A tryptophan on a β-strand, with isoleucine and leucine side chains nearby, marked the site on D-aminoacyl-tRNA deacylase where a 75-residue minibinder was modelled. The structures and all effects on binding described here came from a structure prediction model, so they are plausible guesses rather than measurements.

Target sequence: MIALIQRVSEAAVRVDGEVVGEIDTGLLVLLGVEKDDDEAKAKRLMERVTTYRVFEDDEGKMNLNVKQVNGKVLVVSQFTLPADTKKGTRAGFSRGAHPADAERLYDYFSDLCEQELPTERGRFAADMKVSLINDGPVTFWLQV

Starting binder: DIAERIVKILSLKFKGLKISVKENEITVDFEDDVEIPFRIIFDITRYLQSSGKARRLELEFRKKGGRVKLIVRYS

Modelled complex:
């Protein structure tokens, strides 16, 4: 399971011109659900995302996580791009999960985030416009 | 131009994708059976952000005619 995280001063998801989720200071999380992922991986990835030290402390050092700065997360699923592929065997590429598993684990990951901090969501399998103002830049690939 | 450099890098790294640039807009066309869109999102985002010329990003994900498009706009 993959989380592409970006530190933002603001981010929003629009579907059909309507805002369906938005945050100010926090992390935009693009979630990639892979084949054979499960709830245990979703929990482990959530813990890594929400404890990842990418916010600056009073001394300007990246020692704080998103919870410690009272930040928010905006979770967007990667399966707005079709994940069912026979050709996903190229080196360095992940294989996507079946849509039903991807939706279940996206919902589960998002529910776990919401238990830890203010969490907003995109819309599963919708055409989405994801806007952001980067705060940094700070961009990381987290994978379990 | 930063966008043209990004397209060159990605075209060498990822075969079988159609990447185009128009002004401050990068369009990536995918076949439905290609999983690499997630790595491409990461690479485009990092290259744009490291340029210092892309504080604002918009990622548009849409299906059209059985194909998936990623459109990245920056300013």

The binder's second helix laid Phe38, Ile41 and Phe42 over a hydrophobic patch that included the target's Trp141, Ile2, Leu4 and Leu30. Further along, binder Gln49 hydrogen-bonded to target Thr139. The binder's third strand paired with the target's backbone at Met128, Val130, Leu132 and Asn134. Each mutant was made from and compared with the baseline, the best design up to that point, initially the starting binder.

The paired replacements D33T and R46D left predicted affinity about the same. Binder Asp33, in a loop, had only grazed target Asp84, while Arg46 on the helix had rested against target Thr139. Neither new residue held a lasting contact, suggesting that the old ones had contributed little.

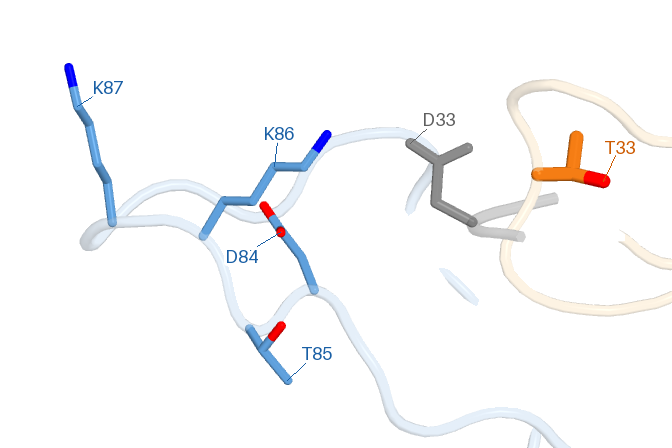
D33T beside target Asp84, Thr85, Lys86 and Lys87, with the old side chain gray, the new one orange and target residues blue. These views use one predicted model apiece and draw its polar contacts as dashes; a bond that most other predictions lack is treated as absent in the text.

With K15R and K69Q, predicted affinity held steady. The binder settled differently, and its loop residue 15 lost a backbone hydrogen bond to target Arg90. Position 69, on the fourth strand, had no regular partner as either lysine or glutamine.

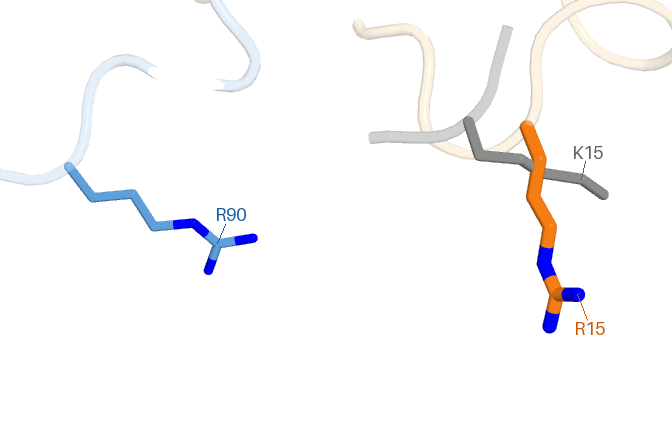
K15R shown with target Arg90.

V34F made no appreciable difference to predicted affinity. Valine at the start of the binder helix had made no stable contact, whereas phenylalanine reached target Ile2, Gly32, Val33, Glu34, Arg95 and Gly96. The binder moved, adding packing through Ile41 and Thr45 but losing a hydrogen bond from Arg55 to target Asn134, so gains and losses may have cancelled.

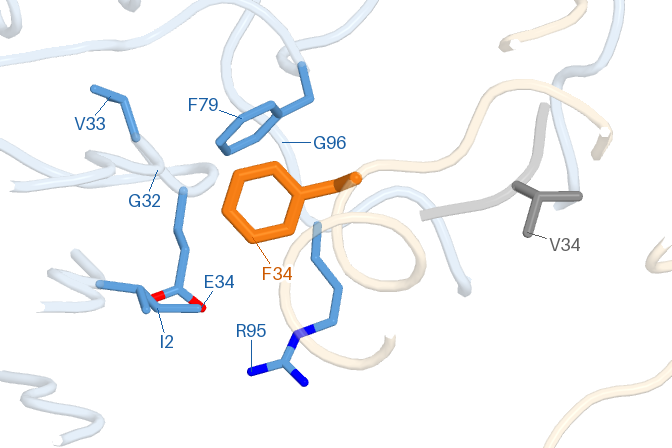
V34F among target Ile2, Glu34, Phe79 and Arg95, with the old binder laid onto the new pose.

Predicted affinity stayed level after L57M, in the binder's pairing strand. Although the pose changed, methionine kept leucine's backbone hydrogen bonding and packing with target Leu132. Strand pairing uses main-chain atoms, which probably let another hydrophobic side chain serve.

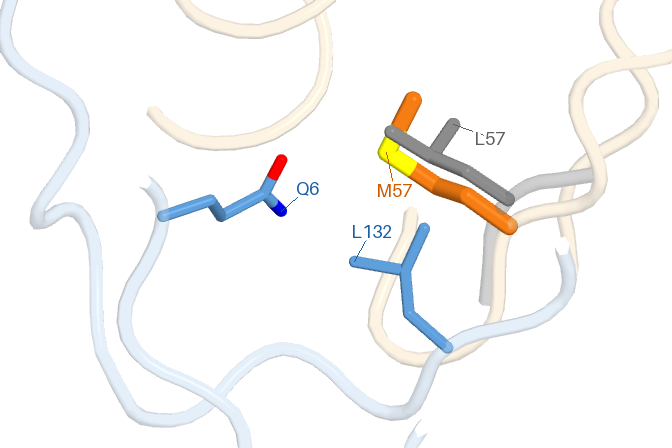
L57M next to target Gln6 and Leu132.

The mutant carrying T45S and R62Y matched the baseline in predicted affinity. On the helix, serine exchanged threonine's packing against target Gln6 for a hydrogen bond and touched Thr139. On the strand, tyrosine lay against target Asp127, which arginine had only brushed. The repositioned binder gained a salt bridge from Asp33 to target Arg95 but lost backbone hydrogen bonds to target Asn134 and Asp127, perhaps an even trade.

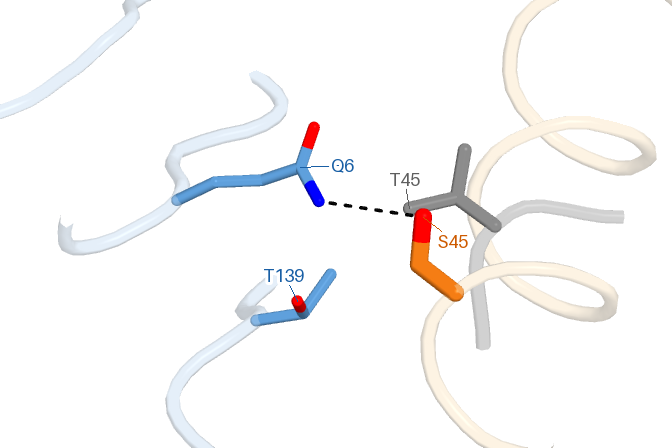
T45S with target Gln6 and Thr139.

E35R left predicted affinity essentially unchanged. The glutamate, early in the binder helix, had leaned on target Arg95 and hydrogen-bonded to the backbone of Gly96. In the altered pose arginine found no consistent partner, and the contacts did not explain why this cost so little.

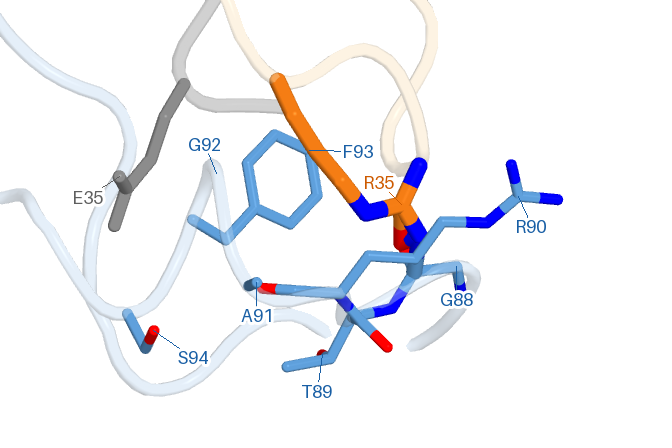
E35R near the target segment from Gly88 to Ser94.

Combining F38R with R55E produced no clear change in predicted affinity. Binder Phe38 had been surrounded by target Ile2, Leu4, Leu30, Trp141 and their neighbours, of which arginine retained only Trp141. Binder Glu55 stopped packing against target Ile133 but preserved the backbone bonds to Asn134. A charge usually suits a hydrophobic patch poorly, so the tolerance was unexpected, even with a new contact between binder Val68 and target Thr80.

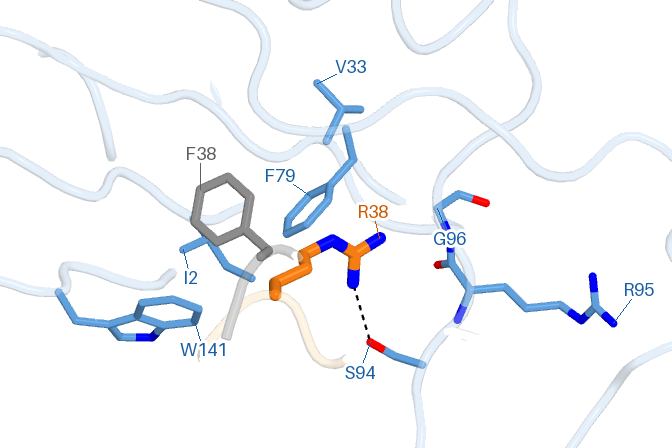
F38R with target Ile2, Phe79, Arg95 and Trp141.

When E35R came with I36L, predicted affinity remained near the baseline. This time binder Arg35 formed a salt bridge with target Glu34 and touched Ile2, though it also lay against the positively charged Arg95. Binder position 36 stayed out of the interface. As the binder moved, Val34 gained packing, while Phe42 left target Trp141 and some hydrogen bonding to target Asn134 disappeared.

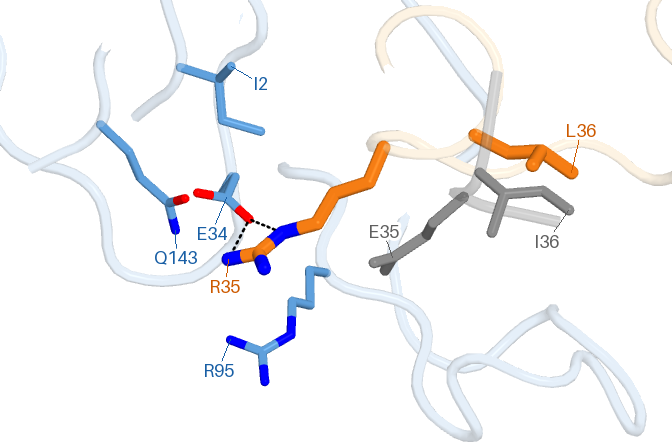
E35R and I36L near target Ile2, Glu34, Arg95 and Gln143, with the old binder superimposed on the new pose.

The replacement V34Y had little effect on predicted affinity. Tyrosine reached target Thr80, where valine had lacked a partner. As with phenylalanine, extra aromatic contact at this end of the helix seemed to bring no net benefit, and the starting binder remained the baseline.

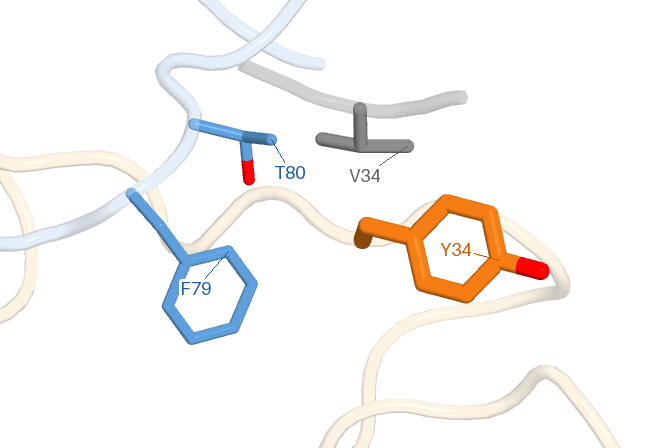
V34Y beside target Phe79 and Thr80, with the old binder laid onto the new pose.

With F38L and Q49N, predicted affinity rose. Leucine covered less of the hydrophobic patch than phenylalanine, keeping target Ile2 and Trp141 and adding Phe79, which binder Ile41 also reached in the adjusted pose. Binder Gln49 had hydrogen-bonded only to target Thr139, whereas Asn49 bonded to Gln6, Asn134 and Thr139 and still lay against Pro137. The shorter amide may have fitted this polar cluster better, or leucine may have let the helix settle, but neither replacement was tested alone. Both were carried into the new baseline.

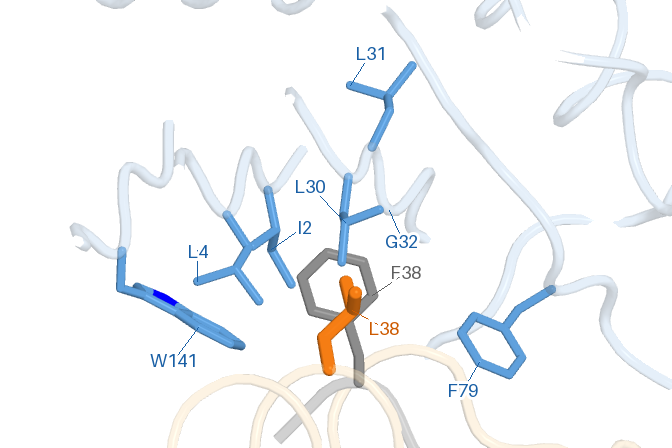
F38L among target Ile2, Leu4, Leu30, Phe79 and Trp141.

After L38M and F42V, predicted affinity fell. The binder shifted, and its Met38 reached target Leu30, Gly32 and Gln78, while both it and Ile41 lost touch with target Phe79. Binder Val42 kept target Leu4 and Trp141 but gave up the ring's contacts with Thr139 and Phe140. The rearranged packing or valine's poor fit to a helical backbone could have been responsible, though the two replacements could not be separated. Neither was kept.

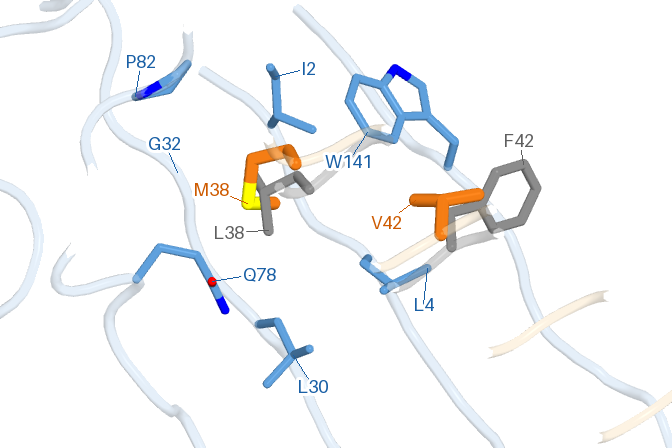
L38M and F42V with target Ile2, Leu4, Leu30, Gln78 and Trp141.

Swapping charges on the helix through E35R and R39E left predicted affinity where it was. The salt bridge to target Arg95 passed from binder Glu35 to Glu39, which also maintained that position's contact with target Trp141. Binder Arg35 lay against target Gln78 and Gly96. An acid one turn along could apparently do the same job.

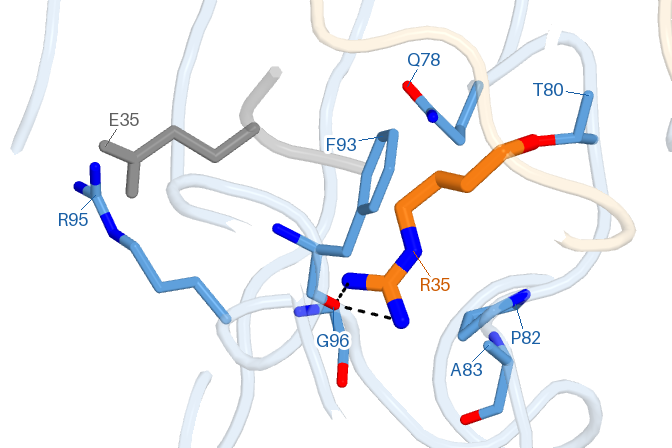
E35R near target Gln78, Arg95 and Gly96, with the old binder overlaid on the new pose.

The V34D mutant was about level with the baseline in predicted affinity. Valine had by now come to rest on target Gly32 and Gly96, and aspartate held neither. The binder rearranged, losing contacts with target Phe79 and picking up Leu81, Pro82 and Asp84, which may have compensated.

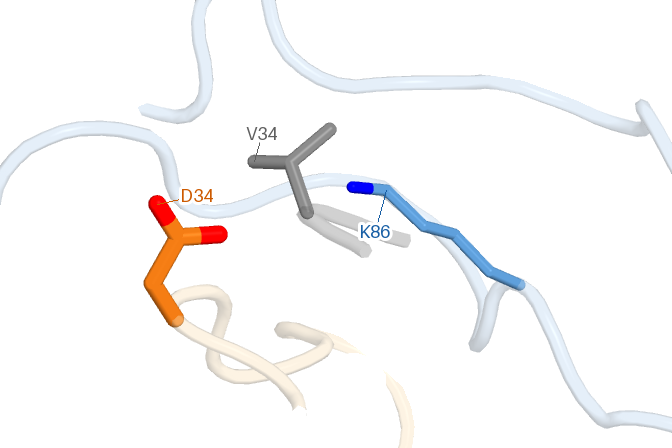
V34D with target Lys86, the old binder superimposed on the new pose.

P37T raised predicted affinity. Proline in the binder helix had sat against target Phe79, whereas threonine only skimmed Gln78. Elsewhere, binder Asp32 met target Thr80, binder Val34 gained a backbone hydrogen bond to that same residue, and binder Leu38 reached target Leu4, while other packing against target Phe79 and Ile133 was lost. Proline restricts the backbone and lacks an amide hydrogen, so removing it may have let the start of the helix seat better. This mutant became the baseline.

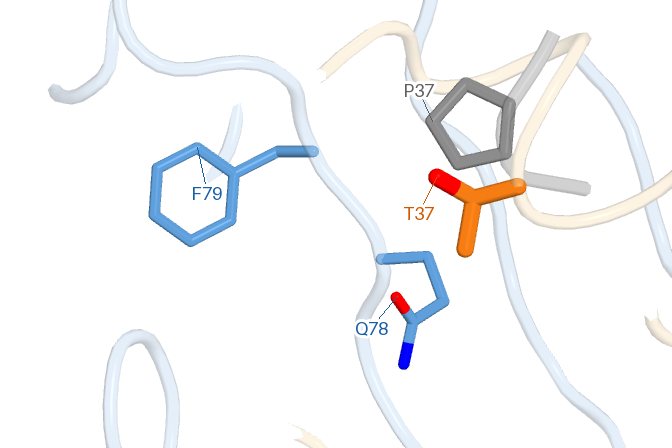
P37T beside target Gln78 and Phe79.

Together, E35R and L57I did not noticeably move predicted affinity. Binder Glu35 had formed a salt bridge with target Arg95 while lying close to the negative Glu34. Arginine reversed the arrangement, pairing with target Glu34 and crowding Arg95, so either charge probably met both attraction and repulsion. Binder Ile57 preserved the pairing and packing with target Leu132.

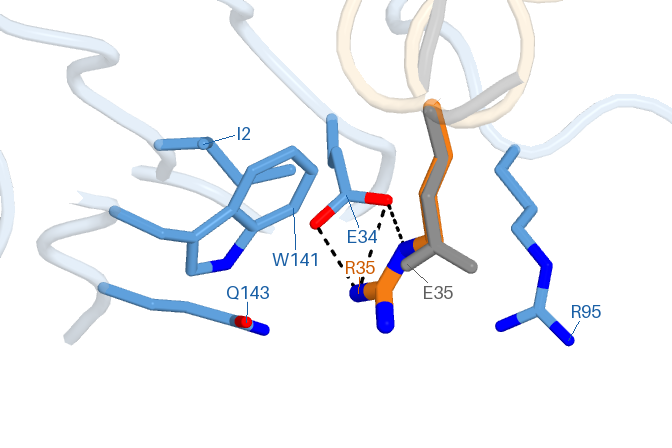
E35R among target Ile2, Glu34, Arg95 and Trp141.

For E35R with F42A, predicted affinity was much the same as the baseline's. Binder Arg35 again switched the salt bridge from target Arg95 to Glu34. Alanine kept target Leu4 but lost Thr139, Phe140 and Trp141. The contacts did not explain this tolerance, which argued against blaming the earlier fall with L38M and F42V simply on lost bulk at position 42.

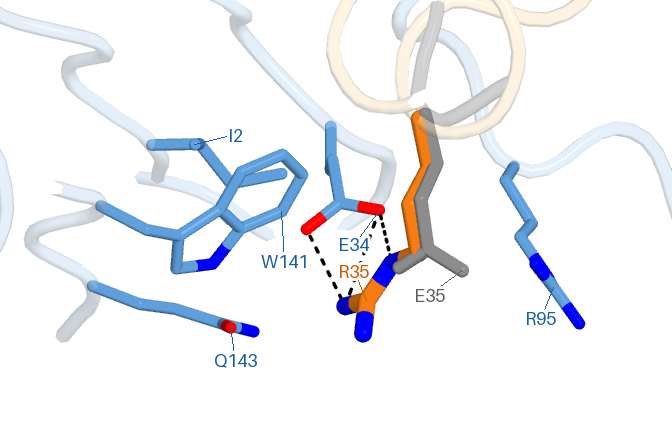
E35R shown with target Glu34, Arg95, Trp141 and Gln143.

Shortening an acid on the pairing strand with E60D left predicted affinity flat. Aspartate lay against target Lys129 as glutamate had, presumably because either negative side chain suited the lysine. Binder Arg62 also drew near that positive charge, without an evident net penalty.

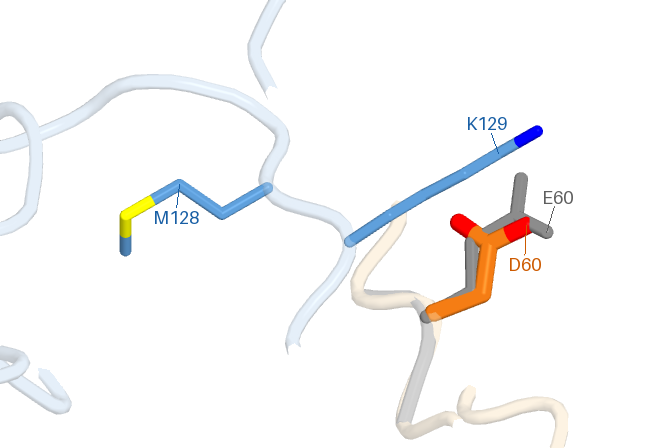
E60D next to target Met128 and Lys129.

The best design overall carried P37T, F38L and Q49N. Its predicted affinity was far higher than the starting binder's, and its interface was modelled with confidence.

Final binder: DIAERIVKILSLKFKGLKISVKENEITVDFEDDVEITLRIIFDITRYLNSSGKARRLELEFRKKGGRVKLIVRYS

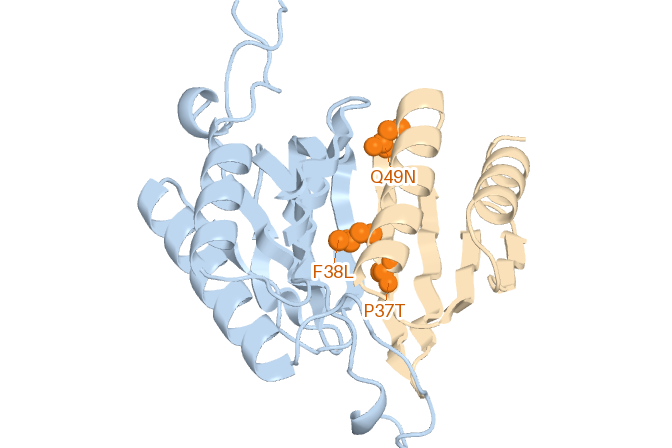
The whole final complex, with the target pale blue, the binder pale orange and the side chains changed by P37T, F38L and Q49N as orange spheres.

The predictions favored a binder that combined a paired strand with a closely seated helix. Binder residues 55, 57, 59 and 61 bonded to the backbone of target Asn134, Leu132, Val130 and Met128, with leucine, methionine or isoleucine all acceptable at 57. On the helix, hydrophobic Leu38, Ile41 and Phe42 covered the patch around target Leu4 and Trp141, although an aromatic ring did not appear essential at either 38 or 42. The favored combination paired leucine at 38 with a short amide at 49, hydrogen-bonded to target Gln6, Asn134 and Thr139. It also had threonine at 37, with the start of the helix against target Thr80.

The choices to avoid, on these predictions, were proline at binder position 37 and methionine at 38 combined with valine at 42. Aromatic or acidic residues at 34 brought no gain. Nor did reversing the charge at 35, which in the final pose sat near both the negative Glu34 and the positive Arg95 of the target.